Substitutions in a minibinder against a FecR domain protein

The target was a FecR protein domain-containing protein from Comamonadaceae.

Target sequence: MKLQKWTVLASLMLAATVASAQSAAPALSASEHAGFMKNVRGDVQLLSASGVMRPAQAGDVVAPIERIVTGKDAAASVVLRDGTTIVLGPSSRLDLKEFSFNSTTQDGGMIVSLVRGTLRMVTGLIGKSNPDAVRVETQTATIGIRGTDFIVQADNP

Starting binder sequence: EEYYFRLLFVGAGKEIREEVYEIFRRHVDEAEDEEEILEALEEGREEAREEFPDLPPITLVYNPRGKMTPEEAEEIRENAYALITFN

Folding the sequences together gives this model.
Amino acid sequence: MKLQKWTVLASLMLAATVASAQSAAPALSASEHAGFMKNVRGDVQLLSASGVMRPAQAGDVVAPIERIVTGKDAAASVVLRDGTTIVLGPSSRLDLKEFSFNSTTQDGGMIVSLVRGTLRMVTGLIGKSNPDAVRVETQTATIGIRGTDFIVQADNP
Amino acid sequence: EEYYFRLLFVGAGKEIREEVYEIFRRHVDEAEDEEEILEALEEGREEAREEFPDLPPITLVYNPRGKMTPEEAEEIRENAYALITFN
């Protein structure tokens, strides 16, 4: 019960900080996006290609080559433009190395790198029409996945 | 068949110890829903690394669907490791 009271106070302070940060930052172009954050729980950060870290919120646009980092008790989900859903578990880092999707022709491909931690992928249109165009990379493997729902974990000591 | 269609280890390959499979299997068997599976796999990883600290880096691929038809099992087996490349 004590933790509940402190959590509420911390949430109010965080909300004020977020409002101030929003007024200062320029928005990313939505026309170049790979997808968006659907759910965010706990400490989740987005890292830009330049290495600038910002807290993730549901609805945030995710650009190609951005990176997603989850803390110890955190989780996040992202939906890509082809409908692919990725759920990132705790203590994880995902680098969206390549993403392309033409909604008219359904041509596309993706390379996601799981630097550490655990992800679950539910494939979208790219994987359904051309499974070979979806790859998951880890330190020890390049995985070509043709299933619709699977989990990958990378254990890097 | 240590590569049973729920758990597939890559990197440590053909010589994954039975004890490591049992650690992950035990944690995953205790998970009651999809959110618990990601936590269970992390707990399994932590315990396996604690008990066997000399394990090389490995990648695990897991099918969370549980029961499946023989055709689904073969499709997942083919797709889960069809393009897997060892470093």

Every structure and outcome here is a computational prediction, and none was measured in a laboratory.

The first step changed N to T at position 79 of the binder, and predicted binding was greatly reduced. N79, in the third helix, had rested against the target's R146. With threonine there, the complex could not be placed with confidence, so there were no reliable new contacts to explain the drop. The starting design remained the reference, the best design so far and the basis for the next substitution.

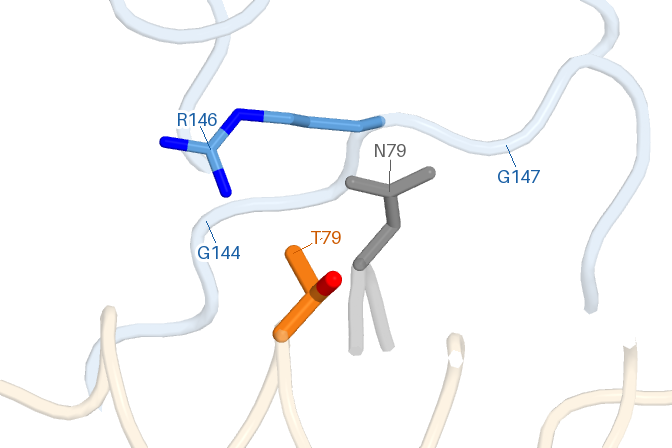
N to T at position 79, overlaid on the earlier pose near G144, R146 and G147, with the old side chain gray, the new one orange and target residues blue. The close-ups each come from a single predicted structure, whose polar contacts are dashed; only those that persist from model to model count as bonds in the text.

The next step, F to Y at position 24 in the first helix, was favored by the calculation. F24 had only grazed the target's Q153, whereas Y24 packed against it and formed a hydrogen bond with it. Tyrosine keeps the aromatic ring and adds a hydroxyl, which probably suited the polar amide of glutamine. This design became the reference.

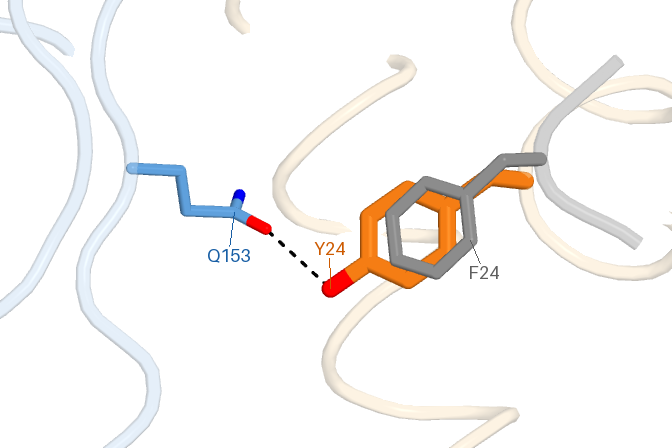
F to Y at position 24, beside the target's Q153.

Changing E to Q at position 42, in the second helix, was expected to hurt. E42 had packed against the target's P90, but Q42 made only glancing contact with P90, T118 and Q153. Elsewhere the binder's I37, R49 and I84 gained packing against the target's I151, D155 and I143, respectively, without making up the difference. The looser fit at P90 may have mattered, though the contacts did not reveal why removing a charge would cause it. E42 was kept.

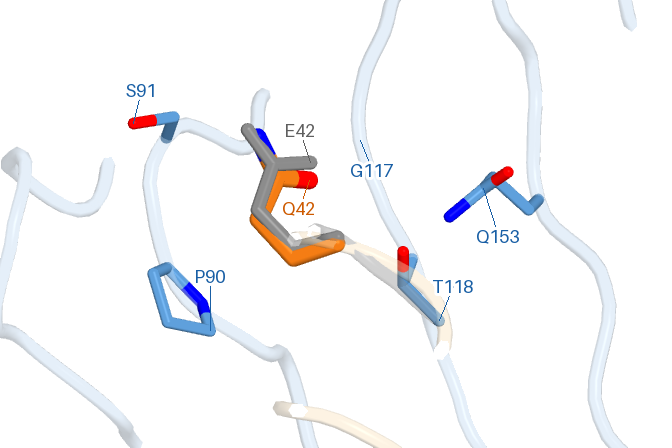
E to Q at position 42, with the target's P90, T118 and Q153.

With E to Y at position 34, also in the second helix, predicted binding was essentially unchanged. E34 had formed a salt bridge with the target's R120 while sitting near the like-charged D149. Y34 gave up the bridge and packed against the target's R120, D149 and I151. The pose shifted, and the binder's I37 also reached I151. Broader packing and relief from repulsion may have offset the lost attraction. The reference stayed as it was.

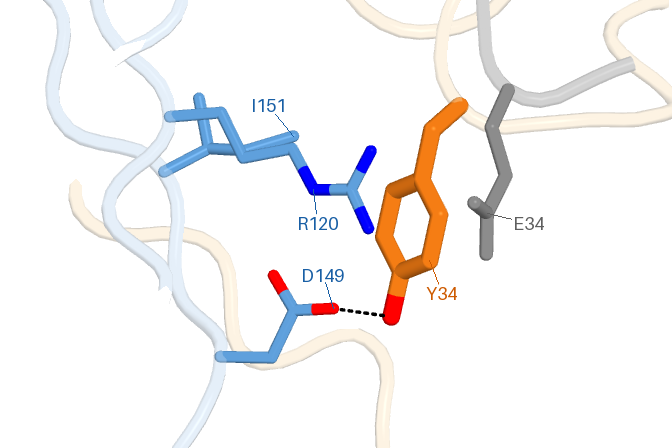
E to Y at position 34, with the target's R120, D149 and I151.

A step combining A to E at position 82 with L to A at position 83 was far inferior by the score. Position 82, in the third strand, had no consistent target contact with either residue. In the adjoining loop, L83 had lain against the target's T142, which the much shorter A83 scarcely reached. The binder's L38 also lost its packing on the target's T118. Reduced packing was a plausible cause, but an effect of the new charge could not be excluded. Neither substitution was retained.

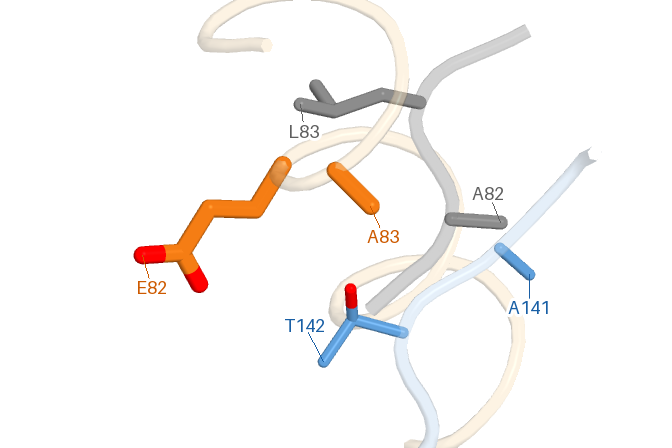
L to A at position 83 and A to E at position 82, near the target's A141 and T142, with the old binder overlaid on the new pose.

The calculation also disfavored L to V at position 83 together with F to M at position 86. V83 made a backbone hydrogen bond with the target's T142 in place of leucine's packing. Farther along the loop, F86 had lacked a persistent contact, and M86 only brushed the target's T140. Both shorter residues tried at position 83 had now given up packing on T142, suggesting that leucine's reach was useful, although neither was tested alone. The pair was dropped.

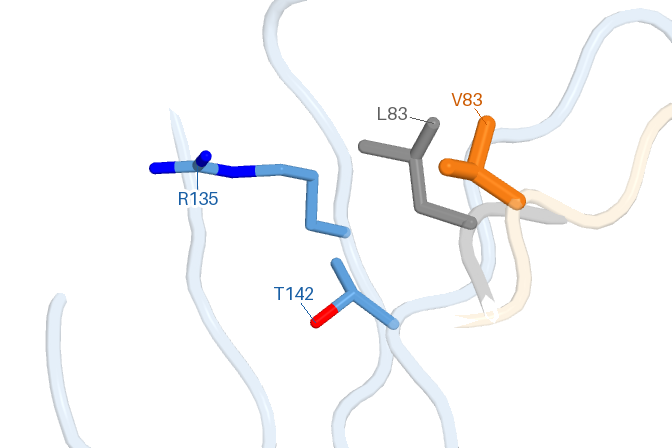
L to V at position 83, with the target's R135 and T142.

Y to W at position 24 and R to F at position 45, made together, were expected to hurt severely. Y24 had hydrogen-bonded to the target's Q153, while R45, in the second helix, had packed against Q153 and D155 and formed a salt bridge with D155. The variant yielded no trustworthy pose. Tryptophan lacks tyrosine's hydroxyl and phenylalanine cannot pair with a carboxylate, so either substitution could have spoiled this polar patch. The reference kept Y24 and R45.

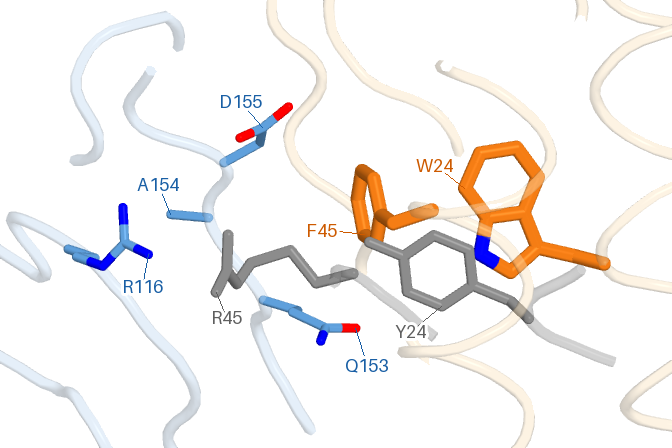
R to F at position 45 and Y to W at position 24, near the target's R116, Q153, A154 and D155.

Predicted binding fell sharply with E to T at position 42 plus I to L at position 84. T42 lost glutamate's packing on the target's P90 and only skimmed T118 and Q153. In the binder's loop, I84 had lightly touched the target's T140, and L84 held no lasting contact. The loss at P90 echoed the earlier glutamine variant and again pointed to a preference for E42, but the share due to position 84 was unknown. Both substitutions were discarded.

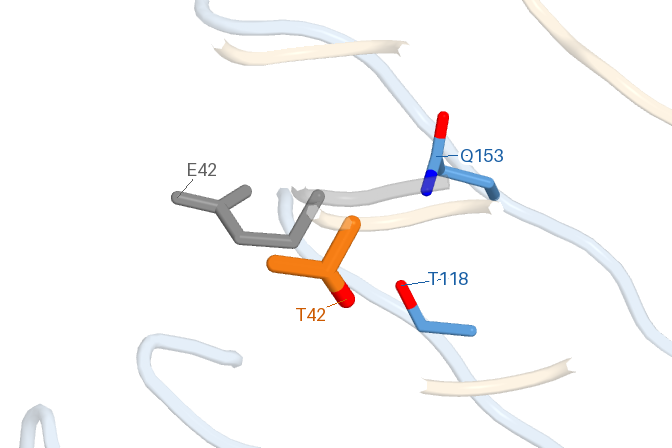
E to T at position 42, with the target's T118 and Q153 and the old binder overlaid on the new pose.

Substituting Y to K at position 62, in the second strand, was strongly disfavored. Y62 had both packed against the target's I151 and hydrogen-bonded to it, backbone to backbone. K62 preserved only the hydrogen bond. The pose shifted, with the binder's E35 gaining a salt bridge to the target's R41 and its L38 losing contact with the target's T118. A flexible, charged lysine was probably a poor partner for the hydrophobic I151, even with the strand pairing intact. The reference was unchanged.

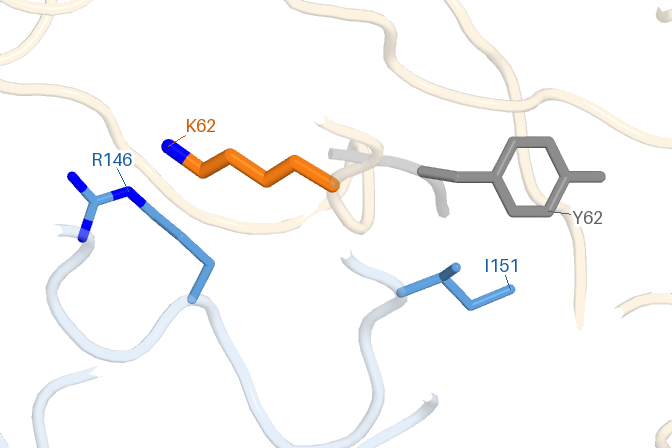
Y to K at position 62, with the target's R146 and I151.

The design carrying R to T at position 45 and P to N at position 57 was much inferior by the score. R45 had supplied a salt bridge to the target's D155, and P57, in the loop before the second strand, had nestled against the target's Q139, T140 and P157. No dependable pose emerged for the variant. Threonine lacks arginine's reach and charge, and asparagine lacks proline's rigidity, so both substitutions were plausible contributors. Neither was carried forward.

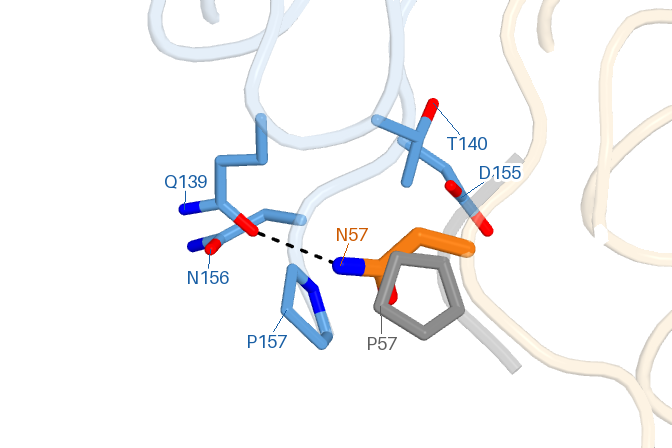
P to N at position 57, near the target's Q139, T140, D155, N156 and P157.

Predicted binding improved with I to W at position 58 combined with N to T at position 79. In the second strand, W58 kept isoleucine's backbone hydrogen bond to the target's D155 and added packing against that residue. T79 packed on the target's R146, whereas N79 in this reference had only grazed G144 and R146. The binder's L38 and P57 lost packing on the target's T118 and T140, respectively.

The same threonine had been strongly disfavored in the starting design, so its effect may have depended on Y24 or W58. The larger ring at position 58 offered a reasonable explanation for the gain, but it was not tested separately. Both substitutions entered the new reference.

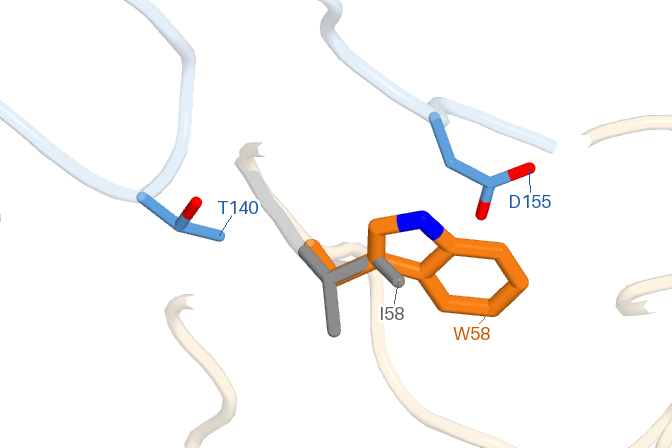
I to W at position 58, with the target's T140 and D155.

L to E at position 41 of the binder's second helix greatly reduced predicted binding. L41 had packed against the target's T118 and I151 and made a hydrogen bond involving backbone with Q153. E41 retained the T118 contact and the hydrogen bond but lost I151. As with lysine at position 62, a charged residue had replaced one that covered this hydrophobic side chain, which probably explained the penalty. L41 stayed.

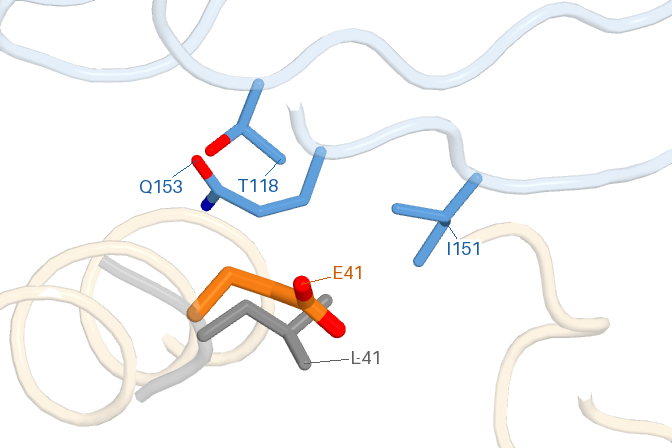
L to E at position 41, with the target's T118, I151 and Q153.

Pairing R to L at position 49 with F to L at position 86 was heavily disfavored by the calculation. R49, in the second helix, had formed a salt bridge with the target's D155 and leaned on P157, while F86 had made only faint contact with the target's T140 and A141. The variant's pose was too uncertain to read. The missing positive charge was the more obvious suspect, though F86 could have mattered to the binder's own fold. The pair was set aside.

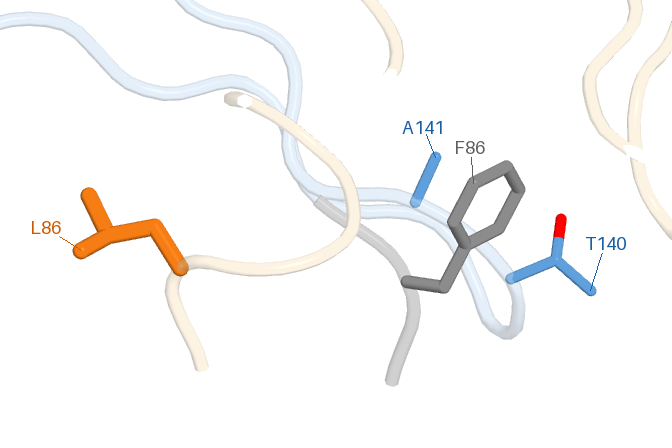
F to L at position 86, overlaid on the earlier pose near the target's T140 and A141.

R to Y at position 49 with P to I at position 64 was expected to hurt considerably. Y49 packed against and hydrogen-bonded to the target's D155, but lost the salt bridge and the P157 contact. In the loop after the second strand, P64 had packed against the target's R120, D149 and F150. I64 instead packed on D149 and I151, with a backbone hydrogen bond to D149.

Elsewhere, the binder's V10 gained packing on the target's T140, its E42 gained a hydrogen bond to the target's T118, and its L38 lost the target's V87. The new contacts apparently did not replace what arginine, proline or both had provided, and the reference stood.

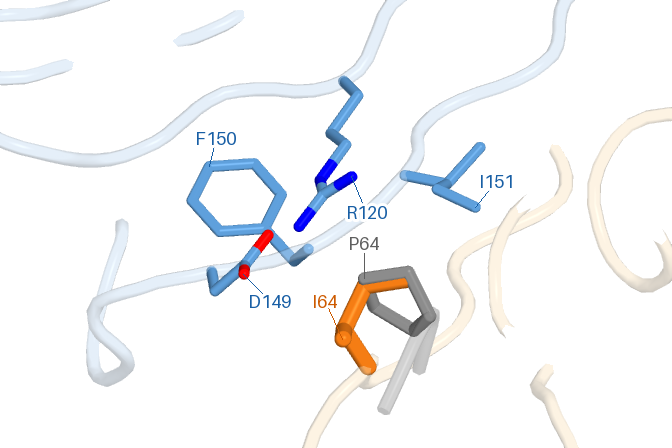
P to I at position 64, with the target's R120, D149, F150 and I151.

W to Y at position 58 left predicted binding about the same. Y58 reproduced both the backbone hydrogen bond and the packing against the target's D155, suggesting that either aromatic ring could serve here. The reference retained W58.

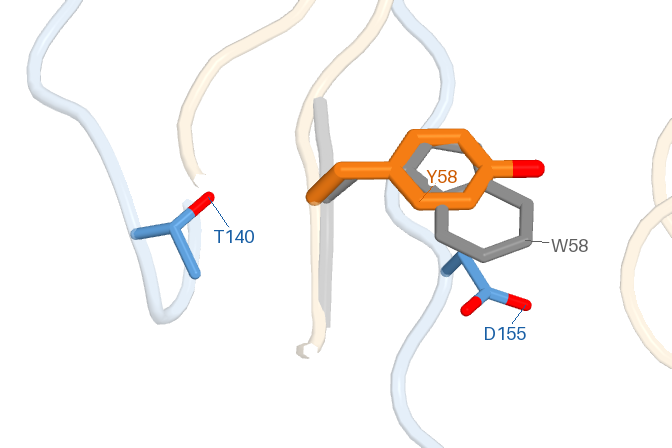
W to Y at position 58, with the target's T140 and D155.

W to Y at position 58 together with Y to V at position 62 was superior by the score. Y58 again kept the contacts with the target's D155, and V62 preserved both the backbone hydrogen bond and the packing with the target's I151. Since Y58 alone had made little difference, the gain probably came from V62, at least in this combination. The contacts did not explain it, but valine's preference for strands and its compact hydrophobic shape may have helped. Both substitutions were kept.

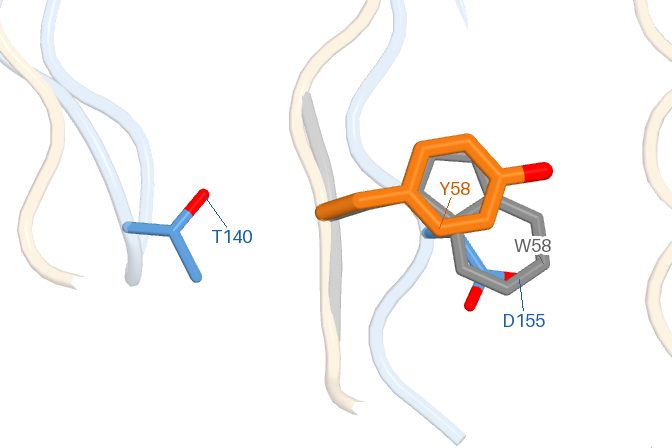
W to Y at position 58, shown with the target's T140 and D155.

That design was the best overall. It was far superior to the start by the score and had a confidently predicted interface. It carried F to Y at position 24, I to Y at position 58, Y to V at position 62 and N to T at position 79.

Final binder sequence: EEYYFRLLFVGAGKEIREEVYEIYRRHVDEAEDEEEILEALEEGREEAREEFPDLPPYTLVVNPRGKMTPEEAEEIRETAYALITFN

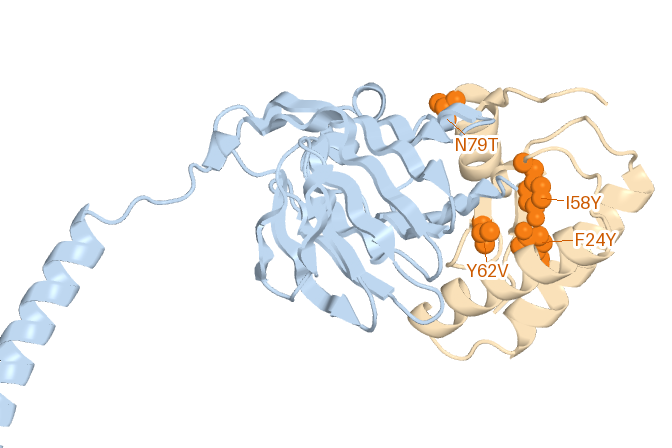
The whole final complex, with the target pale blue, the binder pale orange and side chains that differ from the start shown as orange spheres.

For this target, the predictions favored a binder strand paired with the target's own, with binder positions 58, 60 and 62 making backbone hydrogen bonds to D155, Q153 and I151. The preferred designs had an aromatic residue at position 58 and valine at position 62, while T59 hydrogen-bonded to the target's T138 and T140. The binder's L38, L41, V62 and P64 covered the target's I151, and charged residues at binder positions 41 and 62 were strongly disfavored.

Around that core, the predictions favored tyrosine at binder position 24 for the target's Q153 and glutamate at position 42 against the target's P90. The binder's E35 and E39 paired with the target's R41, though neither was varied, and position 34 accepted glutamate or tyrosine beside the target's R120. On the weaker evidence of paired substitutions, the predictions also favored keeping the binder's R45 and R49 opposite the target's D155, its prolines at positions 57 and 64, and its leucine at position 83. The changes to avoid were chiefly those that put charge against the target's I151 or took positive charge away from its D155.